# Side-chain changes in an antibody Fv directed at a MazG domain protein

The target was the NTP pyrophosphohydrolase MazG putative catalytic core domain-containing protein from Nostocaceae.

Target sequence: MTPVVKPSSWLEKGIQLKKVNNINLFKITDELSDRMQELVDKKTADSQTPEEEAELEAIGELVIIVTYINGMIANEARESNEPGNRDMGIDRN

Starting Fv, with heavy (HC) and light (LC) chains each numbered sequentially: VH: EVTLKESGPALVKPTQTLTLTCTFSGFSLSTSGFSVGWIRQPPGKALEWLANIFSSDEKFYNPSLKNRLTISKDTSKNQVVLTMTNMDPVDTATYYCARVEKNYFDVWGQGTMVTVSS VL: DIQMTQSPSSLSASVGDRVTITCLASEDIDNALAWYQQKPGKAPKLLIYAAFLTDSGVPSRFSGSGSGTDYTLTISSLQPEDFATYYCQQAGIFIITFGGGTKVEIK

Computed backbone of the complex, before any changes:
Amino acid sequence: MTPVVKPSSWLEKGIQLKKVNNINLFKITDELSDRMQELVDKKTADSQTPEEEAELEAIGELVIIVTYINGMIANEARESNEPGNRDMGIDRN
Amino acid sequence: EVTLKESGPALVKPTQTLTLTCTFSGFSLSTSGFSVGWIRQPPGKALEWLANIFSSDEKFYNPSLKNRLTISKDTSKNQVVLTMTNMDPVDTATYYCARVEKNYFDVWGQGTMVTVSS
Amino acid sequence: DIQMTQSPSSLSASVGDRVTITCLASEDIDNALAWYQQKPGKAPKLLIYAAFLTDSGVPSRFSGSGSGTDYTLTISSLQPEDFATYYCQQAGIFIITFGGGTKVEIK
């Protein structure tokens, strides 16, 4: 059975929350990174199936969404606090 | 068809303020999804990002140049304006405006060369 | 700020060669990376976004790969029209940084 892969198909295994410079950001897991590399290798070798091509596109859309959300999170944290204070574990809510 | 075109002075004297206008068509900053940015390139050197402005009017600047840059938009004219104060000969470069879609500069203007010299 | 170190700064290769250009980020950027091609006297052109997606109309010989801090642009079979300087870009919405560029010359 070959299920249809959508960006949401990789949420549980492909995206994790990690603290970076005292800000919680969404990070790509090793599992998703490895899968992306595998799909790119097949694309380079001109050996992708149509299903694998669609999966790579879906993963790409997920990366774009995560990058944008992380940017919004980082920008809000930067504008809301003096740099030193927000990195010191000050409760913001 | 999406196009952007830079306009402004070709020659600026040291200490003067540079004002560049980006006029674009084929998309709008009145709705979300796009932004416009400015990038410069000194002759024979690498690209350097300057600033972005979003449809929300949110603005982001290169931290090393933040005190010298102001970006603004006139959505009704499809224009974005960059102002850079206190020009110096090291600021001699080609200045590009470009559309941002999906966090990347997907369409660029042709660029305009600005020389800073006495 | 995130620094992008691009290598090599220049290379010479023959038509048909496989060419690999690398970009190293000073911190993990989670595939928020683009590759641009710039020919002399022209504006840059987007090739690859999200580290591995090709922009519309980009030849299939161009591919991006990598993760974390290490990213690669590969040209599988170099063509005469691929003479250019290539730039990587770290893409965040509040800080954008370009690599130093790689000039590709044909022998």
């Amino acid at each position: 059975m070959t299920p249809v892969v959508k960006p949401s198909s990789w949420l549980e295994k492909g995206i994790q929350l990690k603290k970076v410079n005292n800000i919680n950001l969404f990070k790509i897991t090793d599992e998703l990174s490895d899968r992306m590399q595998e799909l790119v290798d097949k694309k380079t070798a001109d050996s992708q199936t149509p299903e694998e091509e669609a999966e790579l596109e879906a993963i790409g859309e997920l990366v774009i969404i995560v990058t944008y959300i992380n940017g919004m999170i980082a920008n809000e944290a930067r504008e809301s606090n003096e740099p030193g204070n927000r990195d010191m574990g000050i409760d913001r809510n | 068809e999406v196009t952007l075109k830079e306009s402004g002075p070709a020659l600026v004297k040291p200490t003067q303020t540079l004002t560049l206008t980006c006029t674009f068509s084929g998309f709008s900053l009145s709705t979300s999804g796009f932004s416009v940015g400015w990038i410069r390139q000194p002759p024979g050197k690498a690209l350097e990002w300057l600033a972005n402005i979003f449809s929300s009017d949110e603005k982001f600047y290169n931290p090393s140049l933040k005190n010298r840059l102001t970006i603004s938009k006139d959505t009704s004219k499809n224009q974005v304006v960059l102002t850079m104060t206190n020009m110096d000969p090291v600021d001699t470069a080609t200045y590009y405006c470009a559309r941002v879609e999906k966090n990347y500069f997907d369409v660029w203007g042709q660029g305009t060369m600005v020389t800073v010299s006495s | 700020d995130i620094q992008m170190t691009q290598s090599p700064s220049s290379l010479s290769a023959s038509v048909g060669d496989r060419v690999t250009i690398t970009c190293l980020a000073s911190e993990d950027i989670d595939n928020a990376l683009a590759w641009y091609q710039q020919k002399p006297g022209k504006a840059p052109k987007l090739l690859i976004y999200a580290a591995f997606l090709t922009d519309s109309g980009v030849p299939s010989r161009f591919s991006g790969s990598g993760s974390g801090t290490d990213y690669t642009l590969t040209i599988s079979s170099l063509q005469p029209e691929d003479f250019a300087t290539y730039y990587c870009q770290q893409a965040g919405i509040f800080i954008i940084t370009f690599g130093g560029g790689t000039k590709v010359e044909i022998k």

All structures and binding outcomes described here were computed predictions, not measurements.

1. The change HC K102L was made, and the predicted outcome was a large decline in binding. HC Lys102 had rested against target Ile64, whereas the leucine mutant could not be placed on the target with confidence. Since leucine could also supply nonpolar contact, the reach or charge of lysine probably mattered. The starting design was kept.

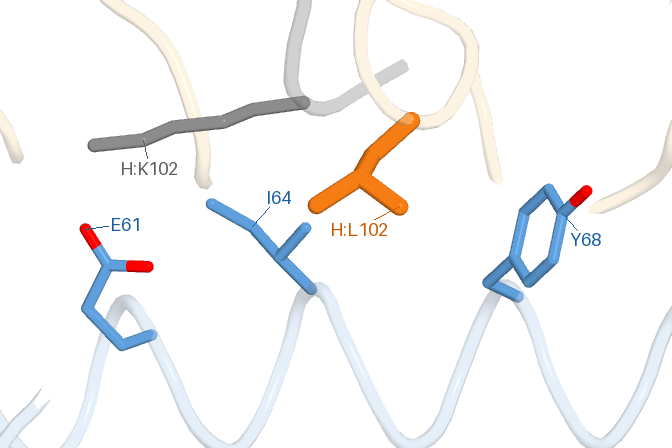
HC K102L is shown with target Glu61, Ile64 and Tyr68, the old side chain in gray, the new in orange and the target residues in blue. Only one of the repeated predictions is pictured each time, with dashes for its possible hydrogen bonds; the text goes by what most predictions agree on, which may be fewer bonds.

2. Next to the starting design, the LC D30S mutant was predicted to bind about equally well. LC Asp30 had packed against target Lys27 and Ile28, forming a salt bridge to the former and a hydrogen bond to the backbone of the latter. Serine only grazed this strand, suggesting that those bonds were dispensable. The change was not adopted.

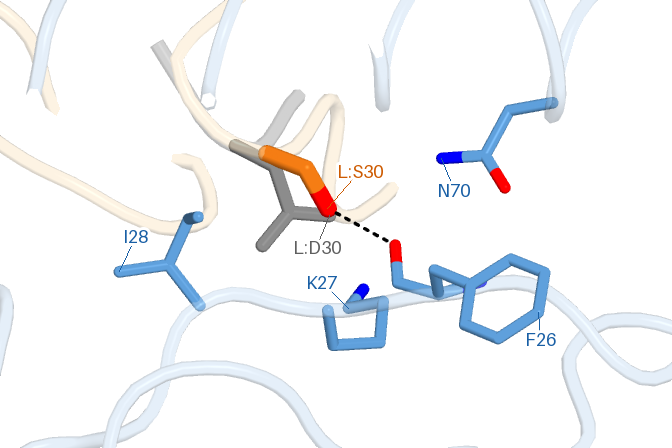
LC D30S is shown with target Phe26, Lys27, Ile28 and Asn70.

3. For the HC N103V mutant, the prediction was better binding. In CDR-H3, HC Asn103 had scarcely reached target Thr67, but valine settled against Ile64, Thr67 and Tyr68. A small hydrophobic side chain plausibly suited this largely nonpolar helix face better than an amide. The change was carried forward, although LC Asp28 lost its salt bridge to target Lys27.

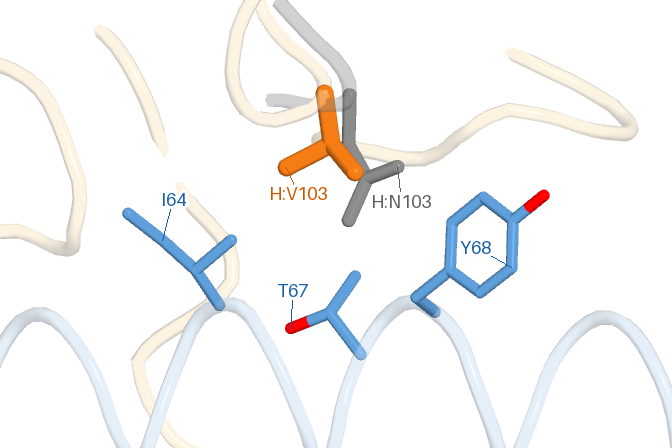
HC N103V is shown with target Ile64, Thr67 and Tyr68.

4. HC K102M and LC D30W were introduced together, and predicted binding fell sharply. The original residues had engaged target Ile64 and the Lys27–Ile28 strand, respectively, but the mutant yielded no reliable complex. Losing the lysine may have been enough, as in mutant 1, though the bulky tryptophan could have contributed. Both were discarded.

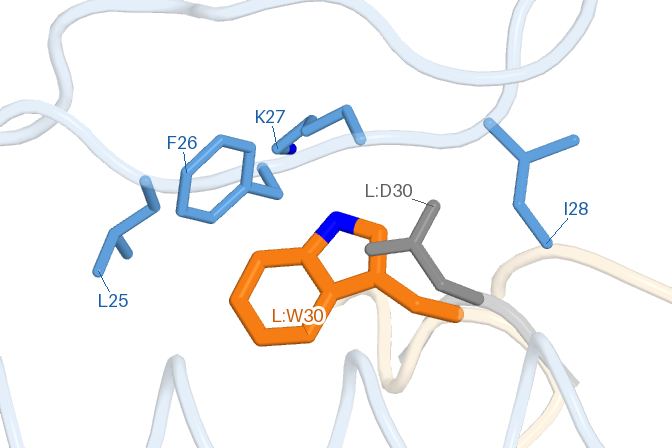
LC D30W is shown with target Leu25, Phe26, Lys27 and Ile28.

5. Compared with the best design so far, the mutant carrying LC L53M and LC I93L was predicted to bind better. Methionine preserved the contacts with target Leu56, Glu57 and Gly60. LC Ile93 had lain against target Tyr68, whereas leucine met Leu25, Asn70 and Ala74 and made a backbone hydrogen bond to Arg78. LC Phe94 now packed against Tyr68, and the LC Asp28 salt bridge returned. This CDR-L3 rearrangement offered a possible explanation, but neither change was tested alone. Both were retained.

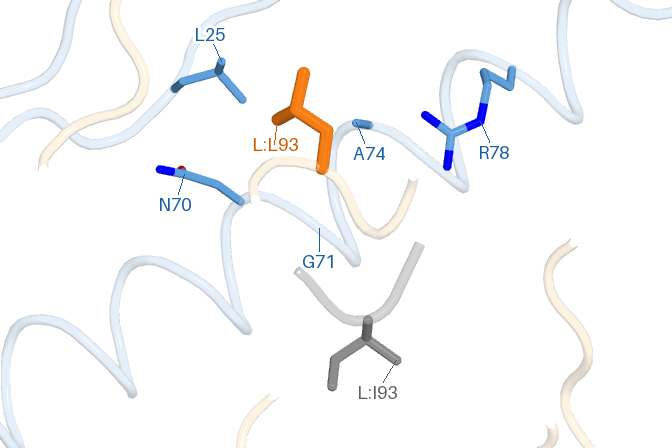
LC I93L is shown with target Leu25, Asn70, Ala74 and Arg78, with the old binder superposed on the new pose.

6. For LC D30N with LC F94Y, the prediction was roughly unchanged binding. Asparagine gave up the salt bridge but hydrogen-bonded to the backbone of target Phe26 and Ile28. LC Phe94 had covered target Tyr68, Gly71 and Met72, while the more polar tyrosine only brushed Gly71. Added packing by HC Phe60 and HC Val103 may have offset the losses. Neither change was kept.

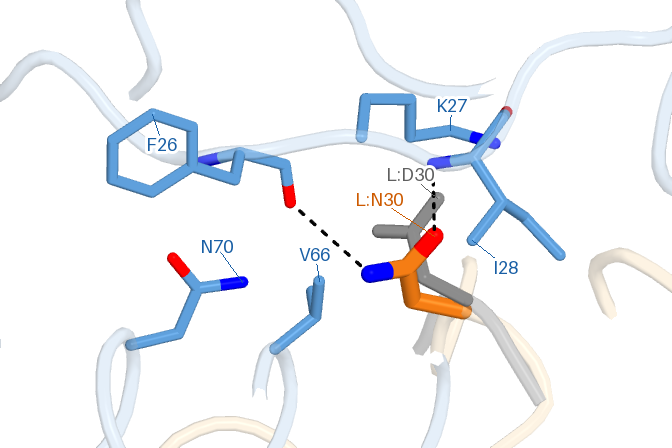
LC D30N is shown with target Phe26, Lys27 and Ile28.

7. The changes HC F54W and HC V103G were made, and the computed outcome was a large decline. Tryptophan lay against target Tyr68 as phenylalanine had, but glycine lost valine's contact with Thr67, and the LC Asp30 salt bridge also disappeared. Glycine may have loosened CDR-H3, although a cost from the larger ring could not be excluded. The pair was rejected.

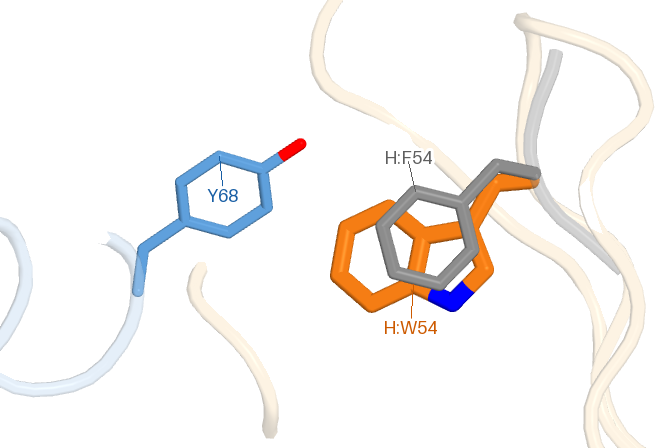
HC F54W is shown with target Tyr68.

8. Next to the best design so far, the mutant with HC Y104R and LC F52T was predicted to bind far worse. LC Phe52 had spanned target Met36, Gln37 and Val40, of which the smaller threonine reached only Val40. HC residue 104 made marginal contact before and after, but arginine brought a charge near the nonpolar target Ile64. Either effect could have been costly, and both changes were dropped.

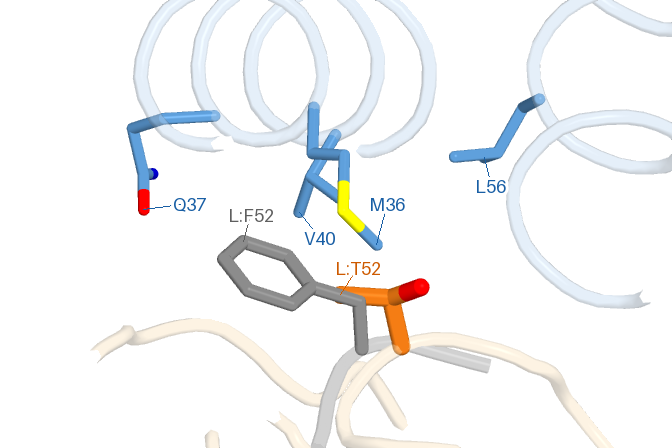
LC F52T is shown with target Met36, Gln37, Val40 and Leu56.

9. For LC Y49E with LC F94I, the prediction was weaker binding. Glutamate at this framework position still met target Ile64, but offered it a charged group in place of a ring. Isoleucine lost phenylalanine's packing with target Tyr68, Gly71 and Met72, merely skimming Ala74 in a shifted pose. The loss of either aromatic surface might have explained the decline. Neither change was retained.

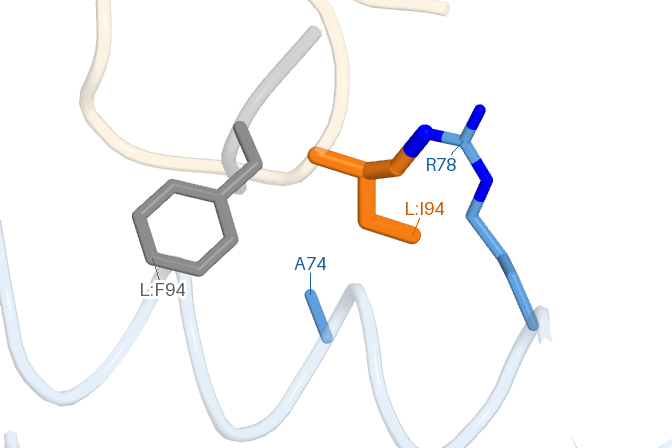
LC F94I is shown with target Ala74 and Arg78, with the old binder superposed on the new pose.

10. LC N31F and LC I96V were introduced, and predicted binding improved. In CDR-L1, LC Asn31 had made only glancing contact with target Met36 and Val63, whereas phenylalanine packed against Ile28, Ser33 and Met36 as the pose shifted. LC residue 96 had no stable target contact in either form. The ring may have filled underused space, though an indirect effect of valine remained possible. Both were carried forward.

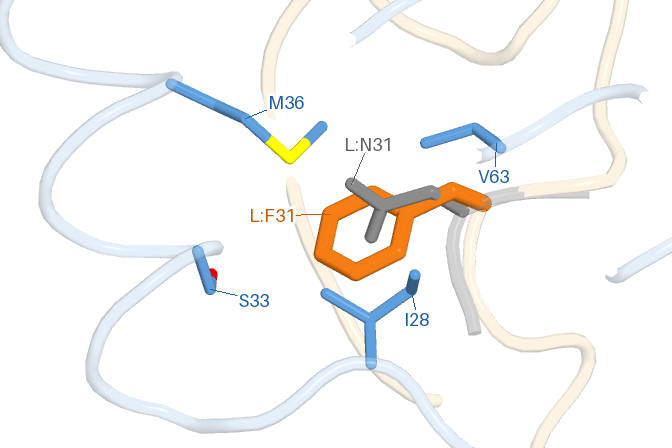
LC N31F is shown with target Ile28, Ser33, Met36 and Val63.

11. Relative to the best design so far, the HC E58A mutant was expected to bind about equally well. HC Glu58, in CDR-H2, had hydrogen-bonded to target Asn75 in the starting design but by now had no persistent partner. Alanine found none either, despite a shift in pose, and was not adopted.

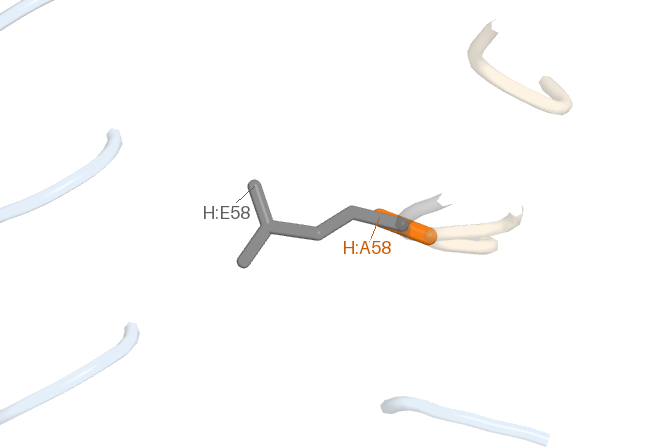
HC E58A is shown, with no target residue near enough to be drawn.

12. For HC V100I, the prediction was essentially the same binding. Neither side chain at this CDR-H3 position engaged the target consistently, so the extra methylene presumably had little to add. Valine was kept.

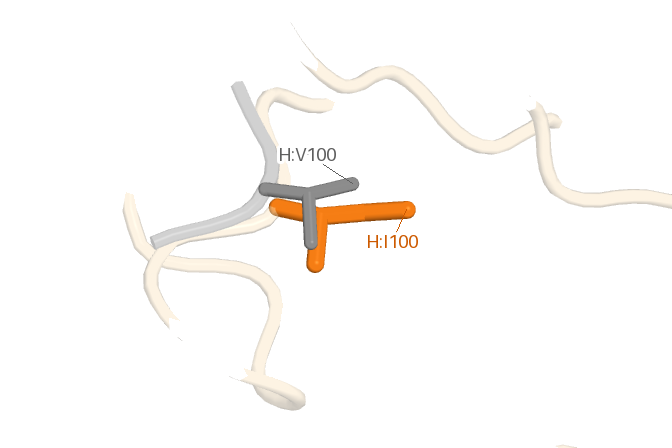
HC V100I is shown, with no target residue within drawing range.

13. The changes HC E58N and LC G92F were made, and the modelled outcome was an improvement. Neither original residue had held a lasting contact. Asparagine lightly touched target Asn75, while phenylalanine packed against Leu25, joined there by LC Leu93. The pose shifted, and LC Ala32 and LC Ala50 lost contact with target Thr67 and Val63, respectively. Covering the hydrophobic Leu25 may have outweighed those losses, but the two changes were not separated. Both were retained.

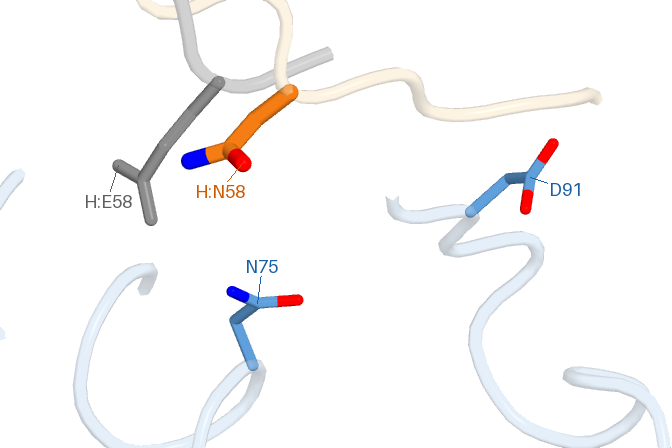
HC E58N is shown with target Asn75 and Asp91.

14. Beside the best design so far, the LC F31H mutant was predicted to bind about as well. Phenylalanine had rested on target Ile28 and Ser33; histidine kept the Ile28 contact and hydrogen-bonded to Ser33. A polar ring therefore seemed an adequate substitute on this mixed surface, but phenylalanine stayed.

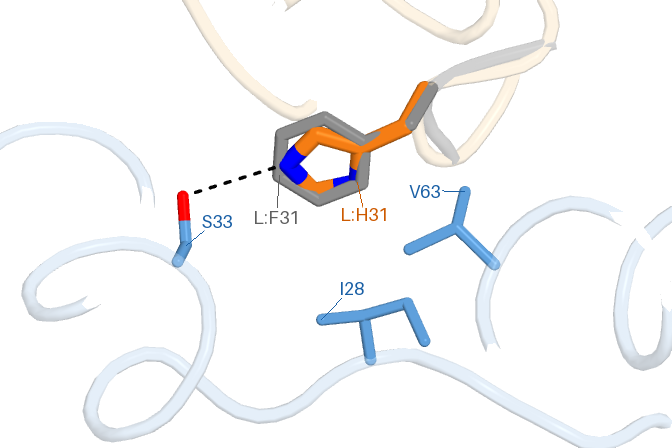
LC F31H is shown with target Ile28, Ser33 and Val63.

15. For LC F31D, the prediction was poorer binding. Aspartate only grazed target Ile28 and Ser33, where the ring had packed, although LC Ala32 and LC Ala50 regained their contacts. Like the original asparagine, it was probably too small to fill the site, and its charge may have been unwelcome beside target Met36 and Val63. It was discarded.

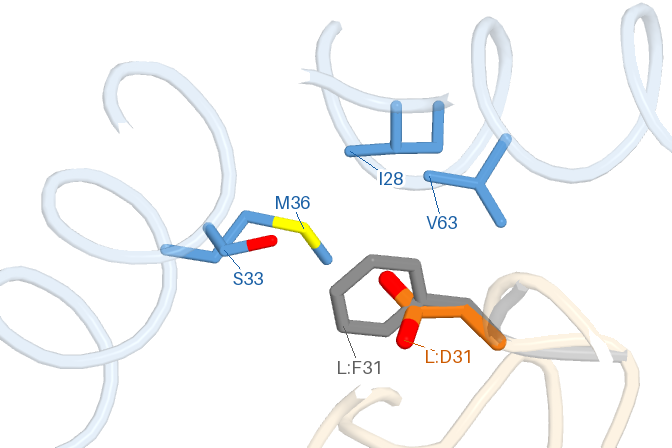
LC F31D is shown with target Ile28, Ser33, Met36 and Val63.

16. The change HC F60L was made, with no appreciable effect on predicted binding. HC Phe60 had leaned on target Asn75, whereas leucine made only faint contact with Asn75 and Arg78. LC Phe92 lost its packing against target Leu25, but HC Val103 and LC Ala50 gained contacts with target Thr67 and Val63, respectively, perhaps in compensation. The change was not kept.

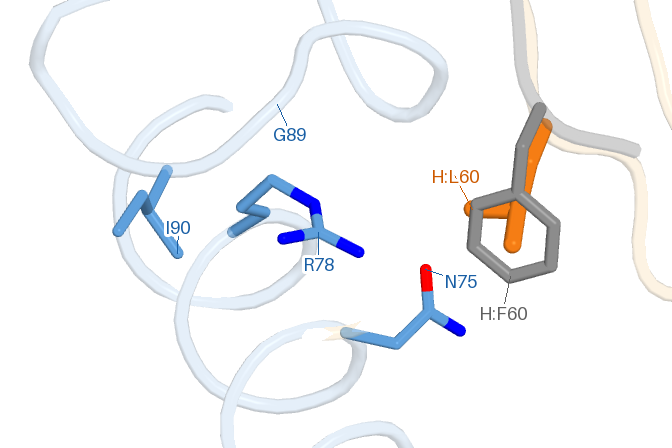
HC F60L is shown with target Asn75, Arg78, Gly89 and Ile90.

17. Against the best design so far, the mutant combining HC Y61W and LC D30Y was predicted to bind far worse. HC residue 61 only skirted the target loop around Met88 in either form. LC Tyr30 packed against target Phe26 and Lys27 but lacked aspartate's salt bridge and hydrogen bond, and LC Asp28 lost a salt bridge to target Lys18. Because serine and asparagine had been tolerated at LC position 30, bulk seemed a likelier problem than lost charge, though the tryptophan could also have been responsible. Both were rejected.

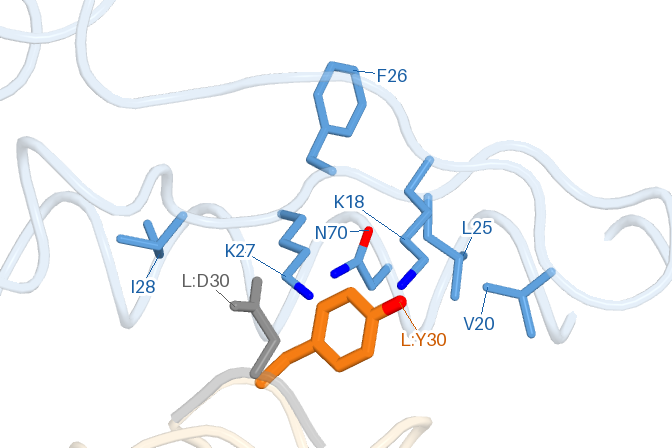
LC D30Y is shown with target Lys18, Phe26, Lys27 and Ile28.

The best design overall was mutant 13, which carried HC E58N and N103V together with LC N31F, L53M, G92F, I93L and I96V. It was predicted to bind far better than the starting design, and its interface was modelled with confidence.

Final sequence: VH: EVTLKESGPALVKPTQTLTLTCTFSGFSLSTSGFSVGWIRQPPGKALEWLANIFSSDNKFYNPSLKNRLTISKDTSKNQVVLTMTNMDPVDTATYYCARVEKVYFDVWGQGTMVTVSS VL: DIQMTQSPSSLSASVGDRVTITCLASEDIDFALAWYQQKPGKAPKLLIYAAFMTDSGVPSRFSGSGSGTDYTLTISSLQPEDFATYYCQQAFLFIVTFGGGTKVEIK

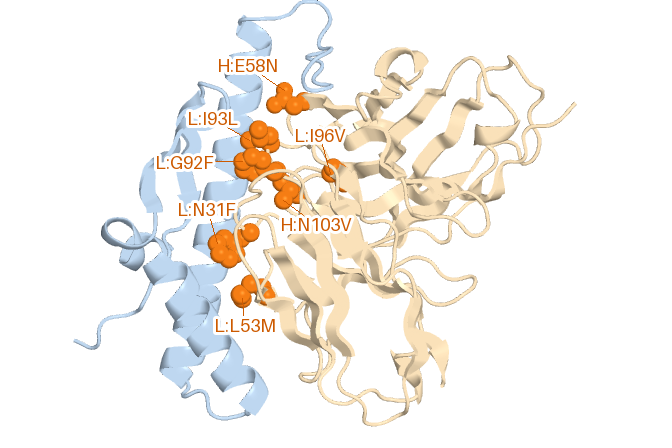
The final complex is shown with the target in pale blue, the binder in pale orange and the side chains that differ from the start as orange spheres.

Taken together, the predictions favored broad nonpolar coverage of the target's helices and the strand containing Leu25. Target Ile64 was met by HC Lys102 and LC Tyr49, Tyr68 by HC Phe54 and LC Phe94, and Met36 and Val40 by LC Phe52. LC Met53 lay against target Leu56, and LC Phe92 and LC Leu93 covered Leu25. Single changes gave the clearest preferences: lysine over leucine at HC 102, valine over asparagine at HC 103, and a ring, either phenylalanine or histidine, at LC 31. Polar contacts completed the interface, with LC Asp28 and LC Asp30 pairing with target lysines and LC Thr54 hydrogen-bonding to target Lys43, although a small neutral polar residue also served at LC 30.

The predictions disfavored replacing HC Lys102 with a hydrophobic residue or placing aspartate at LC 31. With less certainty, because the evidence came from paired changes, they also argued against bulky aromatics at LC 30, glycine at HC 103, arginine at HC 104, and removal of the rings at LC 49, 52 and 94.